Designing a minibinder against a VOC family protein

The target is a VOC family protein from Mycobacteriales.

Target sequence: MSYTGFGRSNAGVFQLAYVVPDLDAAIDTWVTQHGVGPWFTMTGFSGIEPVYRGEKTTASISVAMAFSGTMCLELIATEDNQPSVWKDHIDQHGYGFHHFGKLTTEFDAEVARYASHGHELVYQTTIPAGGRLGFIDTTKILPGYQELIEVTEATDPMFTQLYAAALTWDGKDPVRPIG

Starting binder sequence: GLSEEERKKLAKKLRKQMKKYYKKYKKYRKEVEENADNPNSPEGIAAYRGMMAMAHMIFMIMIMLMMIMRRNQ

Modelled complex:
């Protein structure tokens, strides 16, 4: 049992995320070439009161998520040229791997722990349904950021639902908009 | 459509409802774990179905909250 409950205080990384130039094309590749789906999509995402490197941001992204086994894959496309943890990464390194995702019941403690190792929280926002998202700049030690996703009554069952959808997927309706 | 005040009242009601379903979700998930050795028993199947029904209800509430709280509708 490598992963059995998204609401538990599991210290493990479960998500791999990529920034891509064309979200629809990337989803199609994962569906047709890797057999991964269904993909749950959201457009216009910025969350509530997003802050990037100490300043309010208006950056907006499109997101798609799907499970392959216990691994959550996330595809991200920028919708504008506003400064952000995604846009600045693309400008500096191009498209490709962007971050690891980890759920936590101890969001503030994890932020403090990463800071004690010299890794700064550079982006934070709140999901409208509840729960903070924070990006820790871990790029000094390995390529990519560490996203912290706060465990809440919204995020825990959401990942359970997405995981379960992949387990029973029959190949139909590969793209499922949720926002 | 709804006024700003009406949107806030509906959102508060939906969040309360989501917390109620989440309590039931956690209870069923515990039962799923208690039946891990016999997941296809009647008790195991009932626990899993209960958990997934609660997760589905919460997922629908989450979608409604995101629609209500969007500025540009």
């Amino acid at each position: 049992m490598s992963y059995t409950g998204f609401g538990r205080s599991n210290a493990g990384v479960f998500q791999l995320a990529y920034v891509v130039p064309d979200l629809d094309a990337a989803i199609d590749t994962w569906v047709t070439q890797h057999g991964v789906g269904p993909w749950f999509t959201m457009t216009g995402f910025s969350g509530i009161e997003p802050v990037y490197r100490g300043e309010k941001t208006t950056a907006s992204i499109s997101v798609a998520m799907a499970f392959s086994g216990t691994m959550c894959l996330e595809l991200i496309a920028t919708e504008d040229n506003q400064p952000s943890v995604w846009k600045d990464h693309i400008d500096q390194h191009g498209y490709g791997f962007h971050h690891f995702g980890k759920l936590t019941t101890e969001f503030d403690a994890e932020v403090a722990r990463y800071a004690s190792h010299g890794h700064e929280l550079v982006y934070q926002t709140t999901i409208p349904a509840g729960g903070r998202l924070g990006f820790i700049d871990t790029t000094k030690i390995l390529p990519g950021y560490q996203e912290l996703i706060e465990v809440t009554e919204a995020t825990d069952p959401m990942f359970t639902q997405l995981y379960a959808a992949a387990l029973t997927w029959d190949g139909k309706d590969p793209v499922r908009p949720i926002g | 459509g709804l006024s700003e005040e009406e949107r806030k009242k509906l959102a508060k009601k939906l969040r309360k409802q989501m917390k109620k379903y989440y309590k039931k979700y956690k209870k069923y998930r515990k039962e799923v774990e208690e039946n891990a050795d016999n997941p296809n028993s009647p008790e195991g199947i009932a626990a899993y179905r209960g958990m997934m029904a609660m997760a589905h209800m919460i997922f629908m509430i989450m979608i409604m909250l995101m629609m209500i709280m969007r500025r540009n509708q």

Every structure and binding effect described here is computed rather than measured.

1. What happens when the binder takes serine in place of Ile63, histidine in place of Met66 and lysine in place of Arg71? Predicted affinity rises, and this mutant becomes the best design so far. On the binder's second helix, Ile63 only rests against target Ile178, whereas serine hydrogen-bonds to its backbone. His66 keeps methionine's contact with target Met42, trades Pro128 for Phe45 and Gly179, and bonds to the backbone of Thr43. Neither residue at loop position 71 makes steady contact. Pairing polar side chains with exposed backbone probably helps, though this mutant cannot separate the three changes.

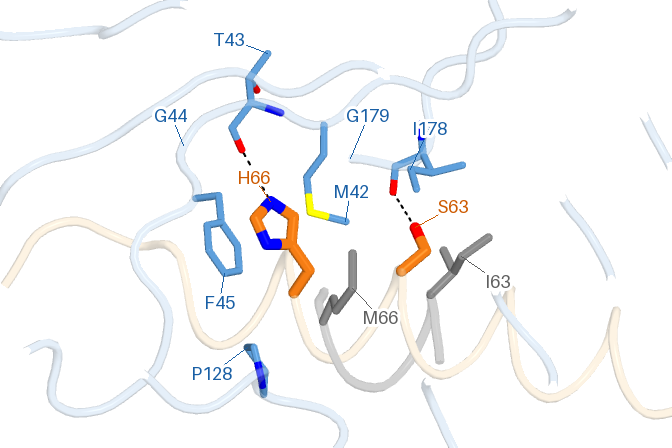
Histidine in place of Met66 and serine in place of Ile63 near target Met42, Thr43 and Ile178, with old side chains gray, new ones orange and target residues blue. The close-ups each come from a single predicted structure, whose polar contacts are dashed; the discussion ignores those that don't recur across predictions.

2. How does phenylalanine in place of Ala55 fare? It brings a large predicted loss. The alanine, on the second helix, just grazes target Pro157 and Gln161, and the mutant cannot be placed reliably on the target. There may be no room for a ring here.

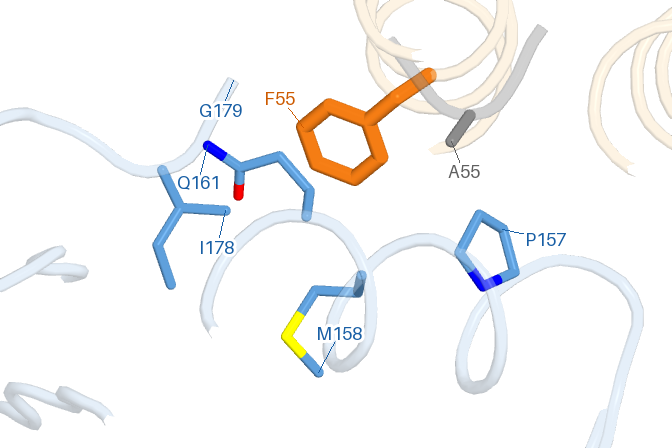
Phenylalanine in place of Ala55, with target Pro157 and Gln161.

3. What about arginine in place of His66? The change is predicted to be harmful. Arginine touches target Met42 and Pro128 but gives up Phe45, Gly179 and the Thr43 backbone bond, while binder Ser63 loses its bond to target Ile178. A compact ring seems to fit here better than a long, flexible, charged chain.

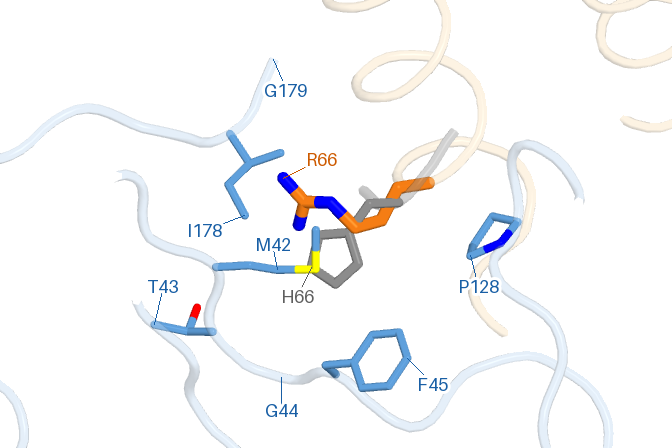
Arginine in place of His66, with target Met42, Thr43, Phe45 and Pro128.

4. What comes of serine in place of Asn40, glycine in place of Ala55 and methionine in place of Arg70? Predicted affinity holds about level, and the changes are not kept. Binder positions 40 and 55 have little contact before or after. In the binder's tail, Arg70 hydrogen-bonds to target Thr43 and touches Gly44, whereas methionine lies against Gly47 and Pro128. New hydrogen bonds from binder Glu33 and Met52 to target Thr4 and Gln161, respectively, may offset those lost.

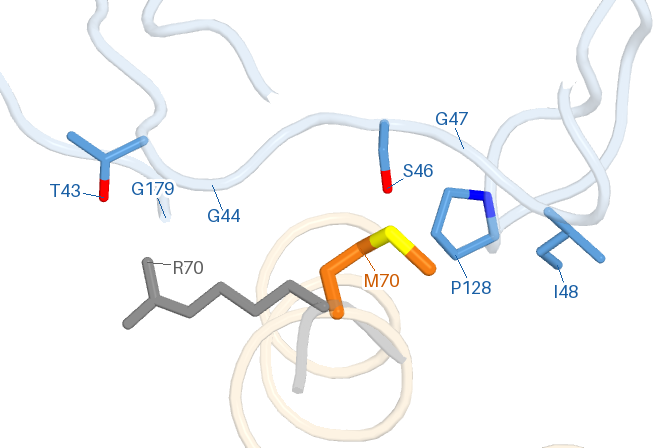
Methionine in place of Arg70, with target Thr43, Gly44, Gly47 and Pro128.

5. How does the binder respond to arginine in place of Glu33, threonine in place of Ile58 and glutamate in place of His66? This mutant is inferior by the score. Arg33 gains contact with target Thr4, and Thr58 stays against target Pro157. Glu66, like arginine earlier, touches target Met42 and Pro128, and the bonds from binder positions 63 and 66 to the target's backbone disappear. That repetition suggests losing histidine contributes, although the other changes may too.

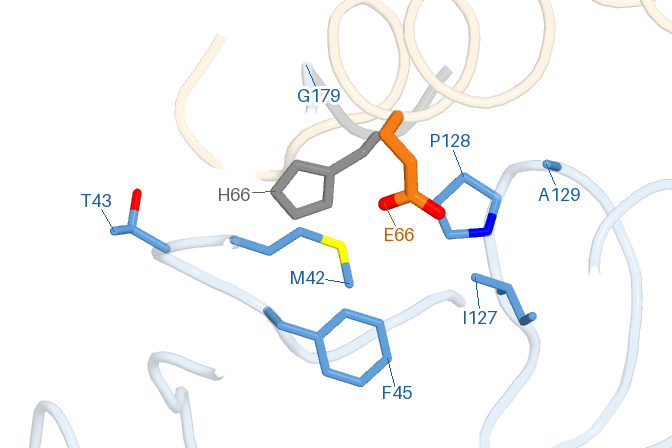
Glutamate in place of His66, with target Met42, Thr43, Phe45 and Pro128.

6. What does leucine in place of Arg70 do? Predicted affinity falls. Leucine still touches target Gly44, but its hydrocarbon side chain cannot replace arginine's hydrogen bonds to Thr43. The earlier methionine mutant loses these too, but has new contacts and bonds that may compensate.

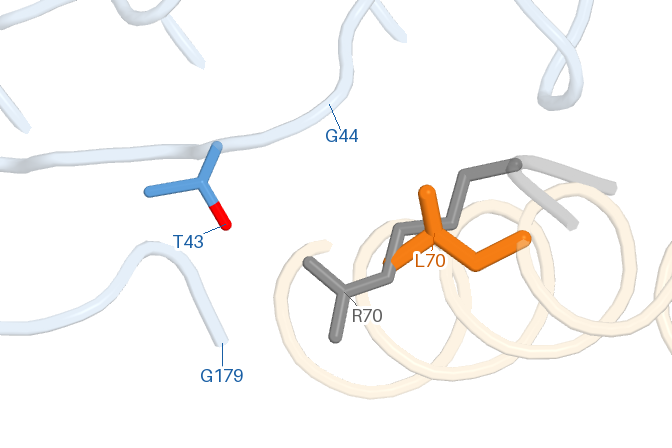
Leucine in place of Arg70, with target Thr43 and Gly44.

7. And phenylalanine in place of Met69? The result is a predicted gain, making this the best design so far. At the end of the second helix, the ring meets the same target residues as methionine, Ile48 and Pro128, and its broad, rigid face may cover these nonpolar side chains better. Nearby, target Gly179 gains a backbone hydrogen bond with binder His66 and contacts with binder Met67 and Arg70, though Arg70 loses its bond to the backbone of target Thr43.

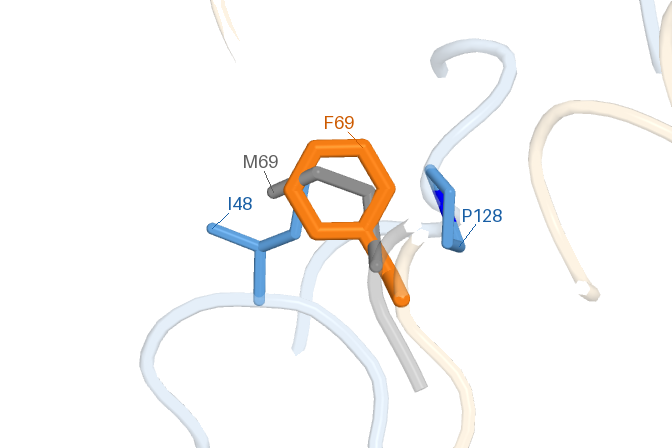
Phenylalanine in place of Met69, with target Ile48 and Pro128.

8. What follows from isoleucine in place of Phe59, valine in place of Ser63 and methionine in place of Leu65? Together they are predicted to be harmful. From the middle of the second helix, Phe59 reaches a largely hydrophobic patch of target Phe40, Met158, Gln161, Leu162 and Ile178. Isoleucine misses Phe40 and Leu162. Valine lacks serine's hydroxyl and loses the bond to target Ile178, while Met65 retains contact with target Pro128 and Ala129. Either of the first two changes could explain the result.

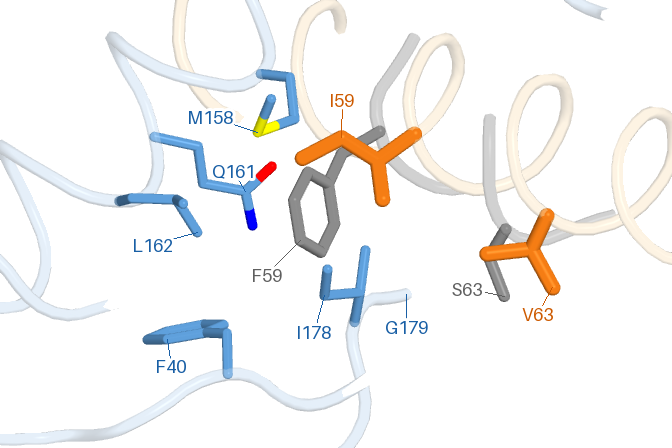
Isoleucine in place of Phe59 and valine in place of Ser63, with target Phe40, Leu162 and Ile178.

9. Where do lysine in place of Arg15, histidine in place of Ser63 and methionine in place of Gln73 lead? They give a predicted loss. Lys15 and His63 preserve the backbone bonds to target Pro128 and Ile178, but the binder's last residue leaves target Glu79. Binder His66 and Met67 also lose target Gly179, which His63 now touches. The larger side chain may be displacing its neighbors, though its effect is not isolated.

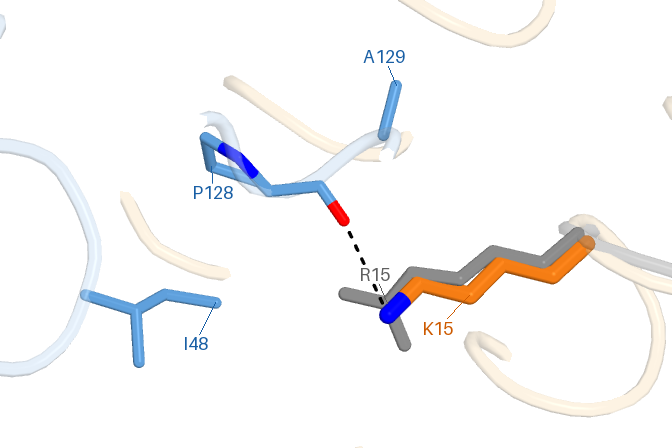
Lysine in place of Arg15, with target Pro128 and Ala129.

10. How does methionine in place of Phe59 compare? By the score, it is inferior. Methionine reaches most of the same patch and adds target Gly179, but misses Phe40, while binder His66 and Met67 lose Gly179. Hydrophobicity alone appears insufficient, perhaps because the site favors one aromatic ring meeting another.

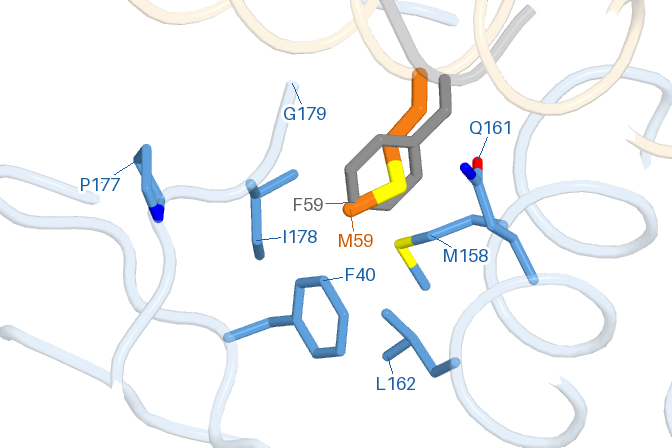
Methionine in place of Phe59, with target Phe40, Met158 and Leu162.

11. What is the effect of leucine in place of Met52? It is predicted to be harmless but no advance, so methionine stays. This second-helix position keeps target Ala164 and loses Gln161, which now hydrogen-bonds to binder His56. The bond from binder His66 to target Gly179 also goes, suggesting that it is not decisive alone.

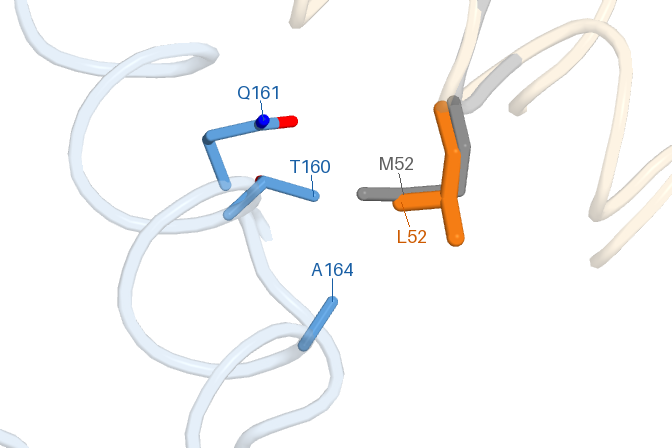
Leucine in place of Met52, with target Gln161 and Ala164.

12. What happens with tyrosine in place of Arg15? Predicted affinity drops. From the first helix, tyrosine still bonds to the backbone of target Pro128 and adds contact with Ala129, so its own contacts do not explain the result. Losses elsewhere, between binder Lys19 and target Glu153 and around target Gly179, may reflect a shifted fit.

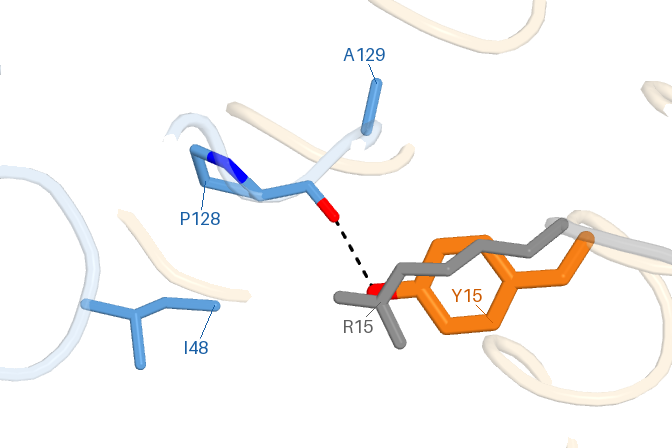
Tyrosine in place of Arg15, with target Pro128 and Ala129.

13. What about leucine in place of Phe59, tyrosine in place of Lys71 and glycine in place of Gln73? The mutant is far inferior by the score. Leu59 loses target Phe40, Leu162 and Ile178. In the best design so far, Lys71 lies along target Gly44, Ser46 and Ser60, with a backbone-to-backbone hydrogen bond to Gly44. Tyrosine merely touches Gly44, and Gly73 gives up target Glu79. Weakening the hydrophobic center and the tail together may explain the size of the loss.

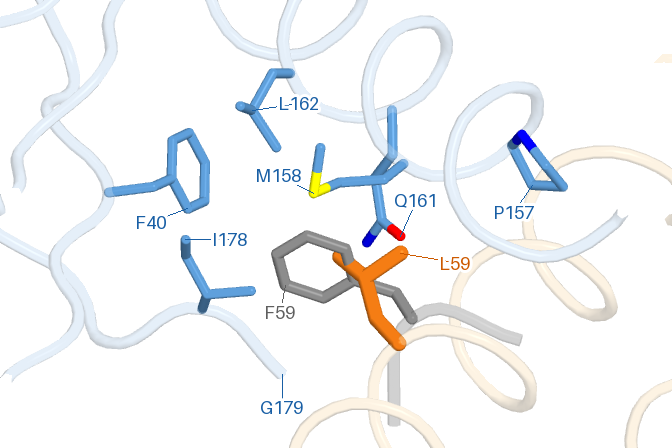
Leucine in place of Phe59, with target Phe40, Leu162 and Ile178.

14. How does phenylalanine in place of Lys71 turn out? Predicted affinity falls sharply. Phenylalanine makes no steady contact, so even the backbone bond to target Gly44 vanishes, and binder His66 loses target Phe45 and Gly179. This surface of glycine and serines probably suits a flexible chain with a polar tip better than a bulky ring.

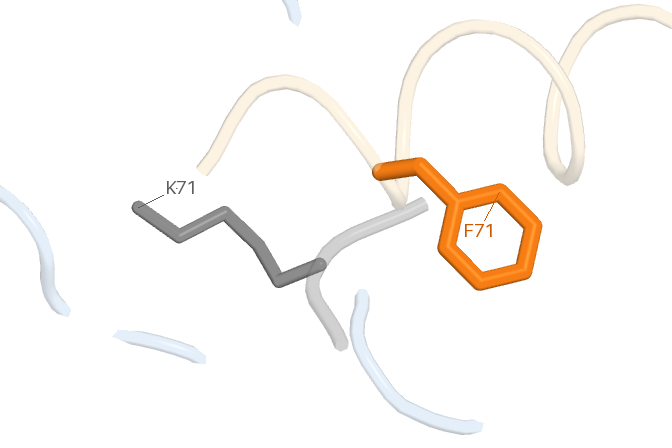
Phenylalanine in place of Lys71, with the old binder overlaid on the new pose and no target residue near enough to draw.

15. What does isoleucine in place of Arg15 bring? The change is predicted to be harmful. Short and nonpolar, isoleucine only brushes target Pro128 and cannot supply arginine's hydrogen bond to its backbone. That may contribute, but the lysine and tyrosine mutants keep the bond and still lose, so arginine may offer something more in shape or charge distribution.

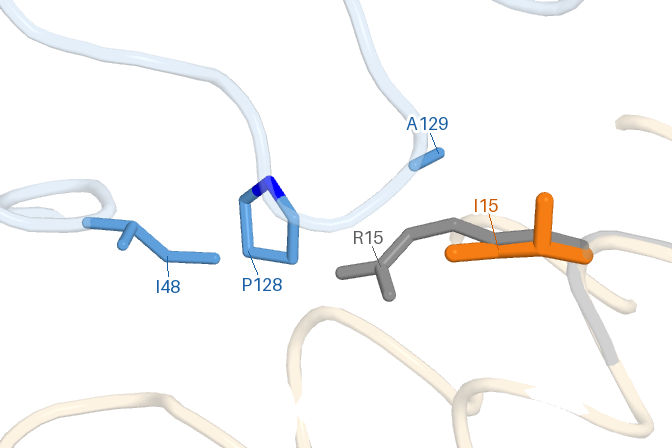
Isoleucine in place of Arg15, with target Pro128 and Ala129.

The best design overall is mutant 7, far superior to the start by the score and with a confidently predicted interface. It carries serine in place of Ile63, histidine in place of Met66, phenylalanine in place of Met69 and lysine in place of Arg71.

Final sequence: GLSEEERKKLAKKLRKQMKKYYKKYKKYRKEVEENADNPNSPEGIAAYRGMMAMAHMIFMIMSMLHMIFRKNQ

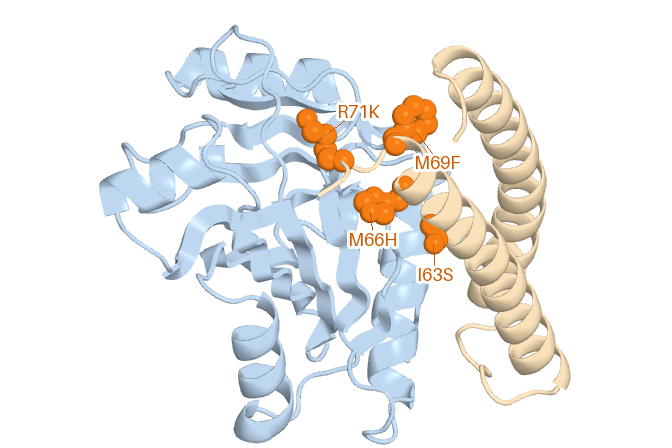
The final complex, with the target pale blue, the binder pale orange and side chains that differ from the start as orange spheres.

The predictions favor two aromatic anchors on the binder's second helix: Phe59 against target Phe40 and its hydrophobic neighbors, and Phe69 against target Ile48 and Pro128. Between them, they favor compact polar side chains that bond to the target's backbone, Ser63 to Ile178 and His66 to Thr43. Long, basic side chains are preferred at the edges, with Arg15 reaching target Pro128, and Arg70 and Lys71 beside target Gly44. Binder Tyr22, Tyr25 and Arg29 add contacts along the target helix around Asp156, though no mutant tests them.

The predictions disfavor a bulky ring at binder position 55, aromatics at 71, nonaromatic replacements at 59, arginine or glutamate at 66, leucine at 70, and tyrosine or isoleucine at 15. Position 52 is more forgiving, accepting methionine or leucine about equally.